# Nanobody variants against the peptidase domain of LktB

The target is the peptidase C39 domain of the leukotoxin translocation ATP-binding protein LktB from Mannheimia haemolytica.

Target sequence: MEANHQRNDLGLVALTMLAQYHNISLNPEEIKHKFDLDGKGLSLTSWLLAAKSLALKAKHIKKEISRLHLVNLPALVWQDNGKHFLLVKVDTDNNRYLTYNLEQDAPQILSQDEFEACYQGQLILV

Starting nanobody, numbered sequentially like the target: QVQLQESGGGLVQAGGSLRLSCAASGYDFIFASNGWYRQAPGKEREFVAAIGAFGATYYADSVKGRFTISRDNAKNTVYLQMNSLKPEDTAVYYCAASVVDDFEPRTYWGQGTQVTVSS

Co-folded model of the target and the binder:
Amino acid sequence: MEANHQRNDLGLVALTMLAQYHNISLNPEEIKHKFDLDGKGLSLTSWLLAAKSLALKAKHIKKEISRLHLVNLPALVWQDNGKHFLLVKVDTDNNRYLTYNLEQDAPQILSQDEFEACYQGQLILV
Amino acid sequence: QVQLQESGGGLVQAGGSLRLSCAASGYDFIFASNGWYRQAPGKEREFVAAIGAFGATYYADSVKGRFTISRDNAKNTVYLQMNSLKPEDTAVYYCAASVVDDFEPRTYWGQGTQVTVSS
């Protein structure tokens, strides 16, 4: 609970998790200091630069929902409002999406309708 | 097959310390929530501590400031550092994992490890 207030920047949280998934250690405060230029969280550009500084090969793409099963996962679902989440797995047979809710620090299963309601079409592949 | 193996329990004097370990396998550890629960004789199993995938921690009021939960993703292991132990901490401690690995929410439990705190 208290950790969520200290980690308002969901982009930084996601970078930390994806780096760990790829066996790369980082110091979140160092990344914030270097790349959070206005103190309001990582912009898309700053996120990609931070990933590059960690030797993570990240690519921002646009991808329609019907093609998400073809994408290398886990990936960061980038949201213009900052409410990013991770897409972990797609179940095309049952139209379900395994996501990681970065605000709640917990996995969630989203139905097709729920995923369509929040997905804005942008991903960062790592 | 999901497996949780606790270790580190034992007999300790009040004021002492123990470190419990829970080795996990059979699921993607970094996308699971992990925790510790305990059960004293004649009582219901109660929550002790939990840790989320990116390190957010939660504690029961009775253990705050004395116990620290942590995780090591490289070793797929969750730890519970227990300091300033009291006789009322005597219980079997269970590791738990809440996993969503086949789109079915499931909680898995370890076999438990006994912690006994003597006066």

All structures and outcomes here are computed predictions, and none has been checked by experiment.

(1) The first mutant combines I30V in CDR1 with F54L in CDR2. The binder's I30 rests on target Y21, while its F54 lies against target V13, M17 and D105, with a backbone hydrogen bond to D105. Does the pair at least match the starting design? Yes, and it is predicted to surpass it by far. V30 sits against target M17 and Q20. L54 keeps the old contacts and adds target Y100, L102 and a backbone hydrogen bond to R7. Leucine may fit this largely hydrophobic patch better than a rigid ring, though this mutant cannot separate the two substitutions. Both enter the running best.

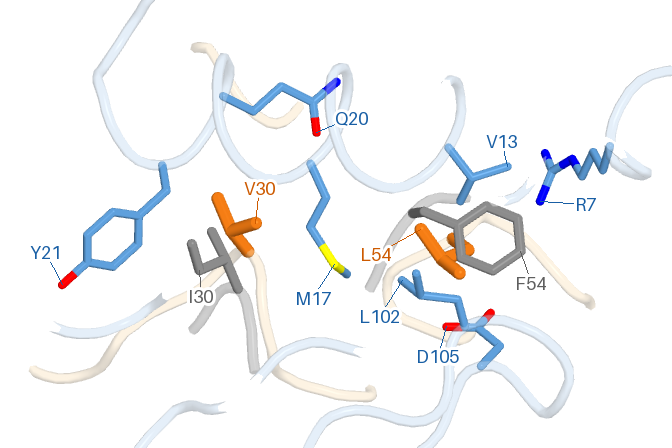
F54L and I30V, with old side chains in gray, new ones in orange, and target R7, V13, M17, Q20, Y21, L102 and D105 in blue. Throughout, dashed lines are the polar contacts of just the one model drawn; only those that persist from model to model count as bonds in the text.

(2) V30S changes the binder valine touching target M17 and Q20, and V100I changes the CDR3 valine touching target L98, P107 and I109. Should this mutant bind worse than the running best? Yes, slightly worse in the prediction. S30 contacts target Y21 instead, while I100 keeps the same partners. Serine may offer too little nonpolar surface, or isoleucine may fit less comfortably. Neither is kept.

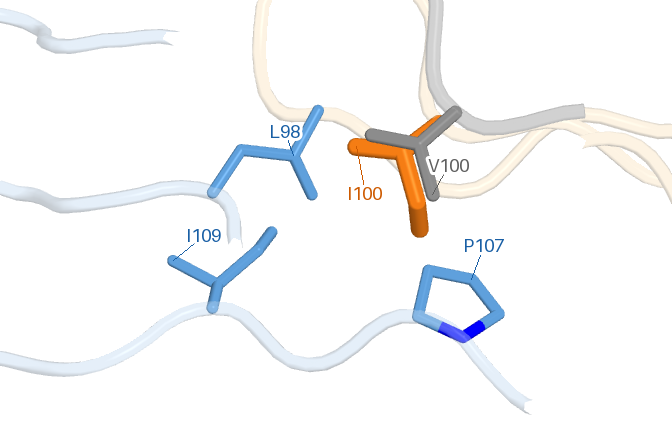
V100I beside target L98, P107 and I109.

(3) G55Y puts a ring on a CDR2 glycine whose backbone hydrogen-bonds to target D105. Does it make the binder stick better? No, predicted binding slips a little, so glycine stays. The bond survives and contacts appear elsewhere with target A3, N4 and Y21, but binder V100 loses target I109. The tyrosine ring finds no partner of its own and may strain a loop suited to glycine.

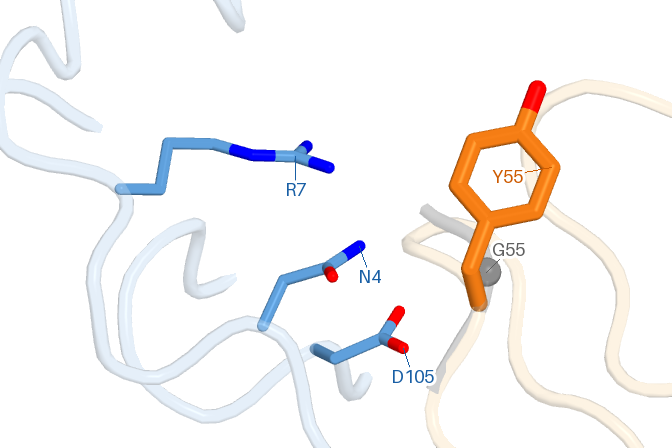
G55Y with target N4, R7 and D105.

(4) G52R and F103E introduce two charges. In CDR2, G52 only grazes target D105, whereas F103 in CDR3 nestles among target K89, V90, D91, R96, Y97, L98 and I109. Does this mutant hold its own against the running best? No, it is predicted to fall far short and is dropped. It cannot be placed reliably on the target, so its contacts are unknown. Losing the well-packed ring is a plausible cause, but the bulky arginine could also contribute.

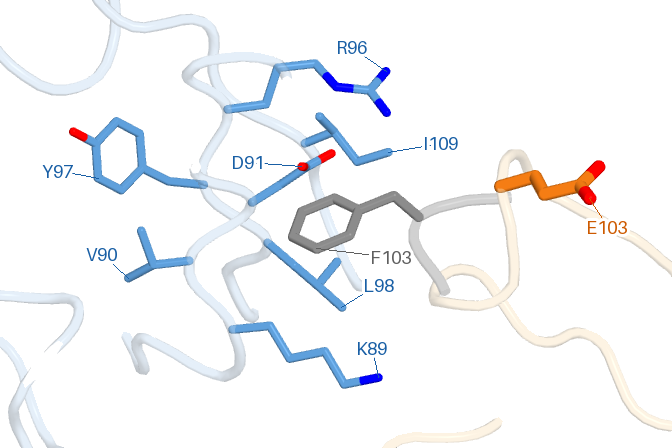
F103E with target K89, V90, D91, R96, Y97, L98 and I109.

(5) A53P alters a CDR2 alanine that touches target Y100 and makes a backbone hydrogen bond to D105. Should we expect weaker binding? No, it is modelled as about the same, and alanine stays. Proline gives up the bond and adds contact with target M17, while binder L54 trades target Y100 and L102 for M1. The gains and losses may simply cancel.

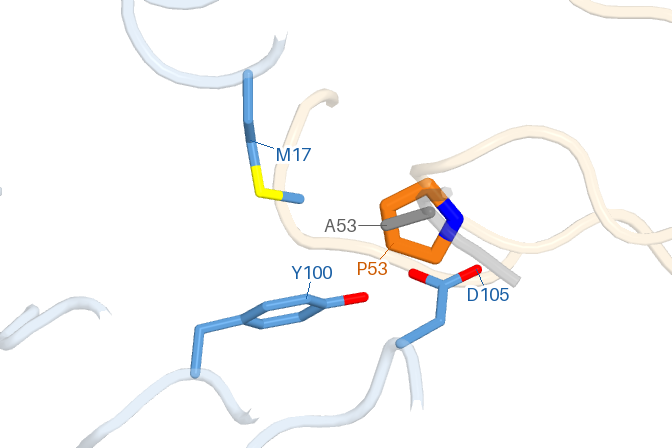
A53P near target M17, Y100 and D105.

(6) L54E puts an acid in place of the binder leucine that contacts target V13, M17, Y100, L102 and D105 and bonds through its backbone to R7 and D105. Does that improve binding? No, it makes predicted binding worse, so leucine remains. Glutamate loses target R7, M17 and Y100 and brings its negative charge close to that of D105. Repulsion and poorer hydrophobic packing probably both count against it.

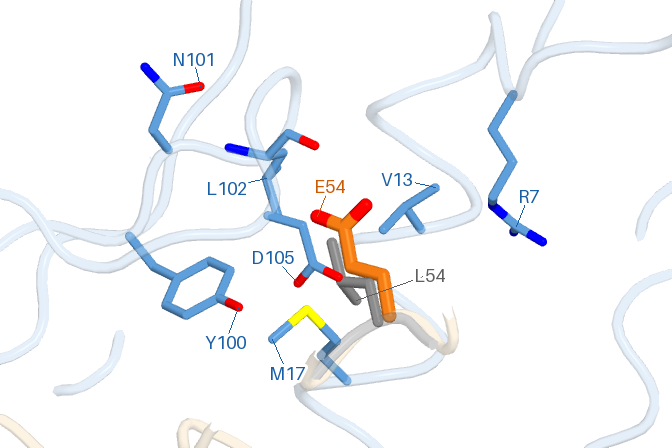
L54E among target R7, V13, M17, Y100, L102 and D105.

(7) G52T gives a small polar side chain to the CDR2 glycine that hardly reaches target D105. Does it clear the bar set by the running best? Yes, and by a wide predicted margin. T52 presses against target D105 and hydrogen-bonds to it, while binder V30 adds target Y21. Binder A53 loses its bond to D105, and L54 loses target L102. A hydroxyl is a natural partner for a carboxylate, which likely outweighs those losses. T52 is carried forward.

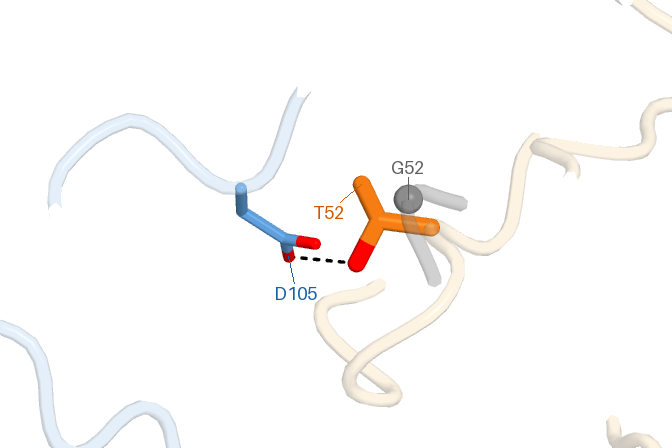
G52T next to target D105.

(8) A53Y and F103W enlarge two binder residues, the alanine on target Y100 and the phenylalanine on the strands around target K89 and L98. Should this mutant bind worse than the running best? Yes, far worse by prediction, and it is set aside. W103 keeps the same partners, and Y53 contacts target V88, Y100 and P107 and hydrogen-bonds to the T99 backbone. However, the whole binder shifts: its F31 loses target M17 and Y21, and its V30 loses Q20. The added bulk may lever CDR1 out of place, though either substitution could be responsible.

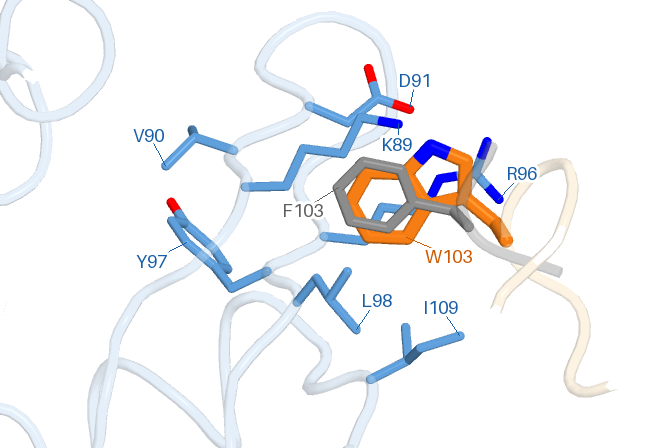
F103W against target K89, V90, D91, R96, Y97, L98 and I109.

(9) F31W enlarges the CDR1 ring surrounded by target M17, Y21, P74, L86, V88 and Y100. Does the binder grip more tightly? No, computed binding is weaker, and phenylalanine stays. Tryptophan reaches the same residues, while neighboring binder V30 loses target Q20. Phenylalanine probably fills this hydrophobic pocket already, leaving little room for more.

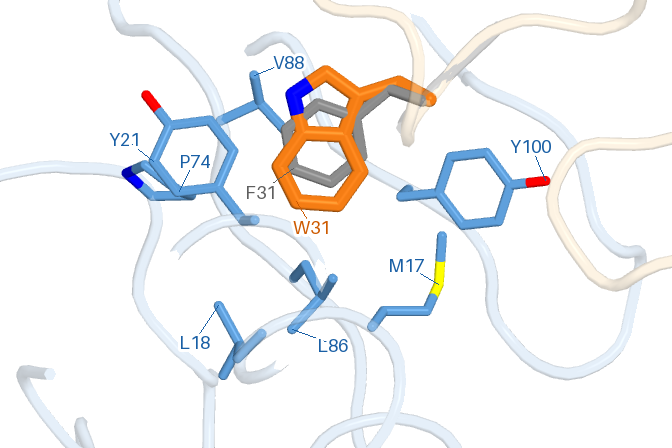
F31W among target M17, L18, Y21, P74, L86, V88 and Y100.

(10) A56G trims a CDR2 residue that just brushes target D105, and V99L changes a CDR3 residue with no lasting target contact. Is this mutant at least as good as the running best? Yes, it is predicted to match it, though it does not replace it. Neither new residue gains a partner, and elsewhere binder V30 loses target Y21 and F31 loses target Y100. Both substituted positions seem peripheral enough to tolerate modest changes.

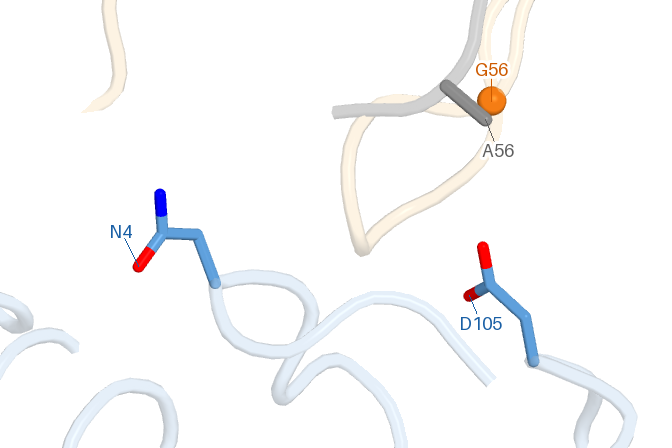
A56G near target N4 and D105.

(11) A53G removes the binder methyl group that leans on target Y100. Should that weaken binding? No, this mutant is expected to bind better. G53 forms a backbone hydrogen bond to target Y100, and binder L54 regains target L102, although V30 loses target Y21. Glycine's small size and flexibility may let the backbone settle closer to the tyrosine. This becomes the running best.

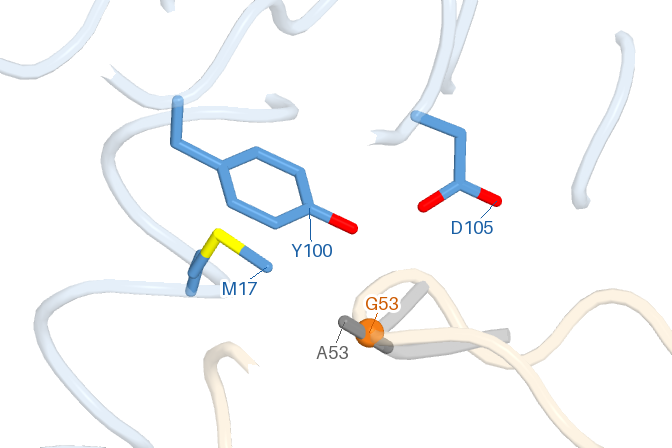
A53G with target M17, Y100 and D105.

(12) Y58K replaces a CDR2 tyrosine that makes no consistent contact with the target. Does it help the binder stick? No, predicted binding stays roughly where it was, and tyrosine is retained. Lysine finds no steady partner either, which probably explains why such different chemistry matters so little.

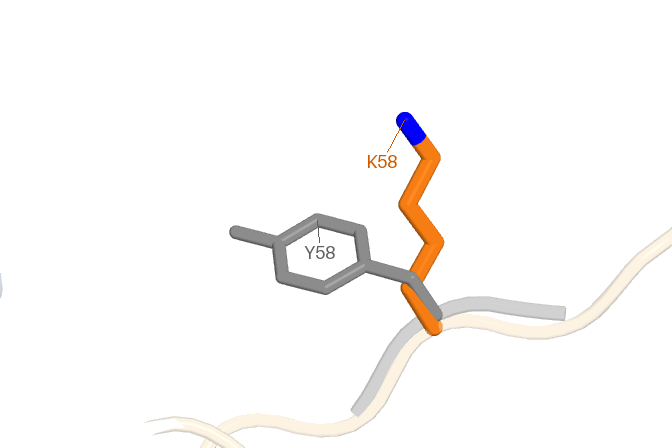
Y58K, with no target residue close enough to draw.

(13) G53P stiffens the binder loop where the glycine backbone bonds to target Y100. Does it measure up to the running best? No, it falls slightly short in the prediction and is not kept. Proline touches target M17 and Y100 but lacks the hydrogen bond, and binder L54 exchanges target L102 for N4 and Y100. The new contacts may repay only part of what is lost.

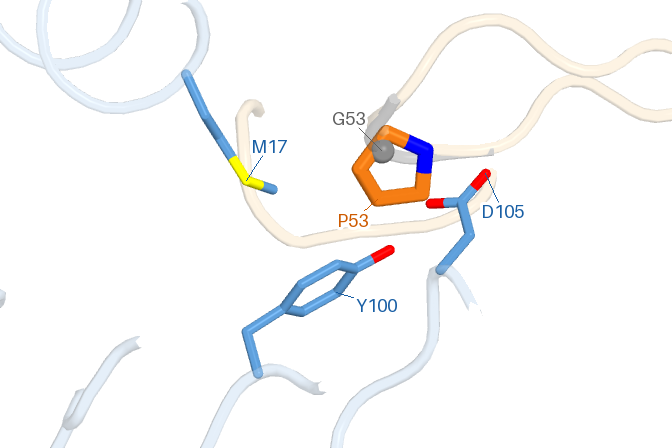
G53P beside target M17, Y100 and D105.

(14) F103Q puts a polar amide in place of the CDR3 ring lying across target K89, V90, D91, R96, Y97, L98 and I109. Should this mutant bind worse? Yes, it is predicted to be far worse, so the ring stays. Glutamine hydrogen-bonds to target D91 and R96, but its packing shrinks to N94 and R96. Those bonds, which must compete with water, apparently cannot replace broad contact with an aromatic face.

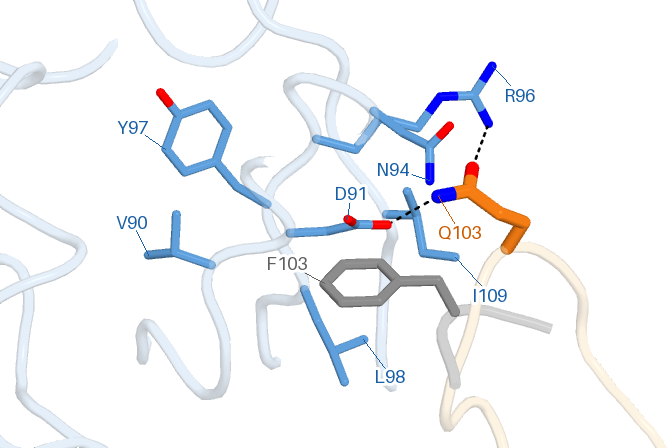
F103Q with target V90, D91, N94, R96, Y97, L98 and I109.

(15) L54F restores the starting residue where the binder's leucine touches target V13, M17, L102 and D105. Does the larger side chain hold on better? No, modelled binding is much worse, and leucine is kept. Phenylalanine preserves the backbone bond to target D105 and touches R7, but misses L102. The contacts change little for so large an effect, so shape may be the issue. This single substitution suggests that F54L mattered in the first mutant.

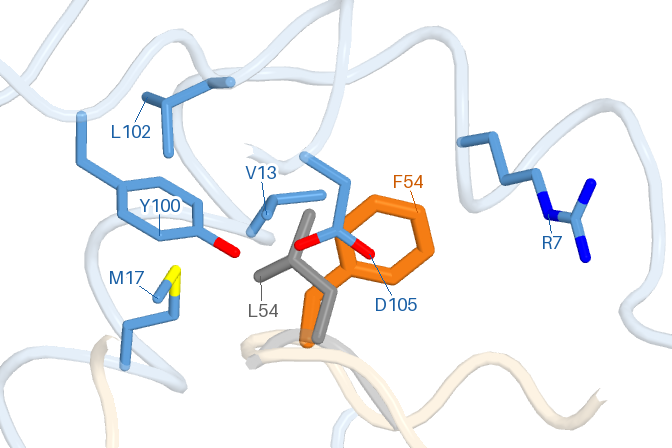
L54F among target R7, V13, M17, Y100, L102 and D105.

(16) G53P now comes with Y58N, changing both the binder glycine bonded to target Y100 and the tyrosine without a regular partner. Does the pair keep up with the running best? Yes, it is predicted to be about level, and the running best is unchanged. P53 rests on target Y100 without the bond, binder L54 loses target L102, and N58 makes no stable contact. The contacts do not clearly explain the small difference from G53P alone.

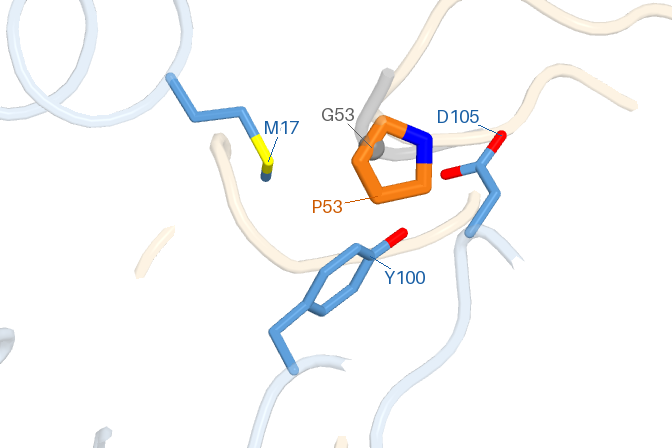
G53P near target M17, Y100 and D105.

(17) V30T swaps a methyl for a hydroxyl on the CDR1 valine touching target M17 and Q20. Should binding suffer? No, it is computed to be about the same, and valine stays. Threonine keeps target M17 and exchanges Q20 for Y21. Its similar branched shape is probably enough here.

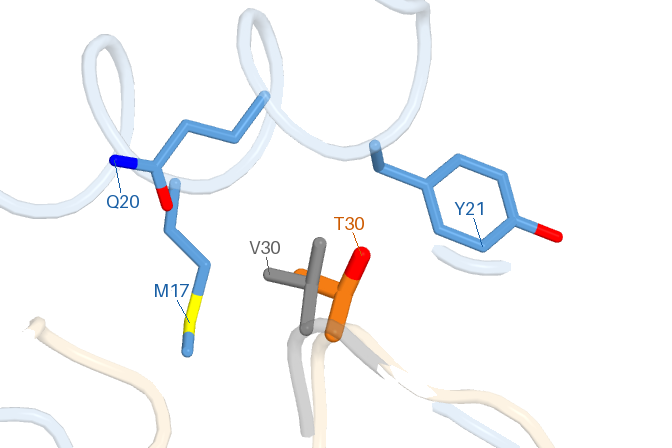
V30T beside target M17, Q20 and Y21.

(18) G53A changes the binder glycine bonded to target Y100, and A56N lengthens an alanine that only skims target R7 and D105. Does the pair strengthen binding? No, it makes predicted binding worse and is dropped. N56 hydrogen-bonds to target R7 and D105, but A53 merely touches Y100, while binder F31 loses target Y100 and L54 loses target L102. Alanine already trailed glycine at position 53, so it may account for the decline. The effect of N56 alone is unknown.

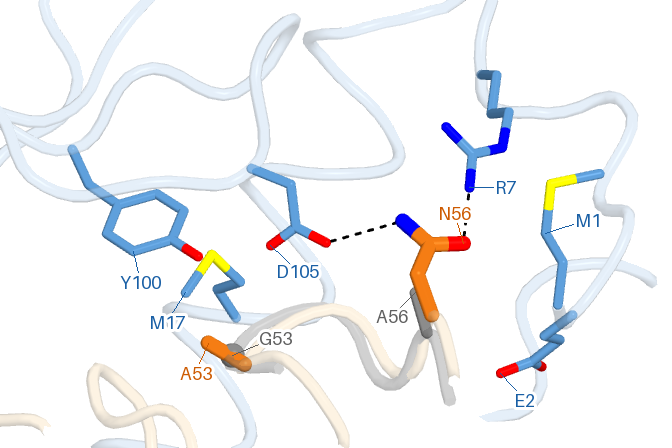
G53A and A56N with target M1, E2, R7, M17, Y100 and D105.

The best design overall is mutant 11, which carries I30V, G52T, A53G and F54L. It is predicted to bind far better than the start, with a confidently modelled interface.

Final sequence: QVQLQESGGGLVQAGGSLRLSCAASGYDFVFASNGWYRQAPGKEREFVAAITGLGATYYADSVKGRFTISRDNAKNTVYLQMNSLKPEDTAVYYCAASVVDDFEPRTYWGQGTQVTVSS

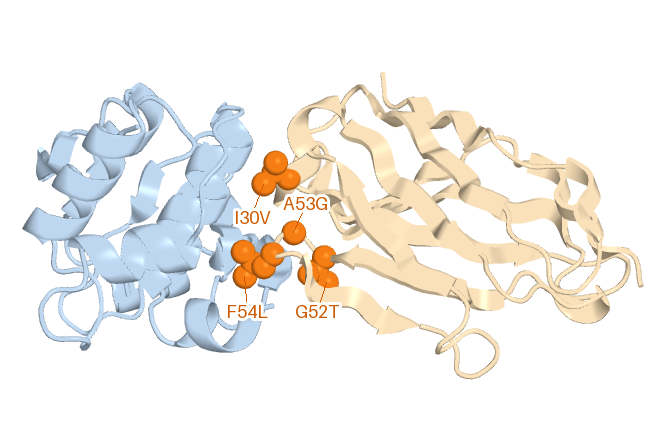
The whole final complex, with the target in pale blue, the binder in pale orange, and side chains that differ from the start as orange spheres.

The predictions favor a binder with two phenylalanine anchors. F31 fills the pocket formed by target M17, Y21, P74, L86, V88 and Y100, and F103 covers the target strands around K89, R96 and L98, with binder V100 alongside. At the CDR1 edge, a small branched residue, valine or threonine, suits position 30, while binder D28 touches target Y21 and framework N73 hydrogen-bonds to target Q20.

In CDR2, the predictions favor a close fit around target Y100 and D105. That means threonine at 52 to hydrogen-bond with D105, glycine at 53 for a backbone bond to Y100, and leucine at 54 against V13, M17 and L102. Proline at 53 costs little or nothing, glycine is slightly preferred to tyrosine at 55, and position 58 tolerates change.

The substitutions to avoid, as modelled, are tryptophan at binder position 31, phenylalanine or an acid at 54, a polar replacement for the ring at 103, and enlarging 53 and 103 together. Extra hydrogen bonds do not guarantee better predicted binding, particularly when the anchors lose their packing.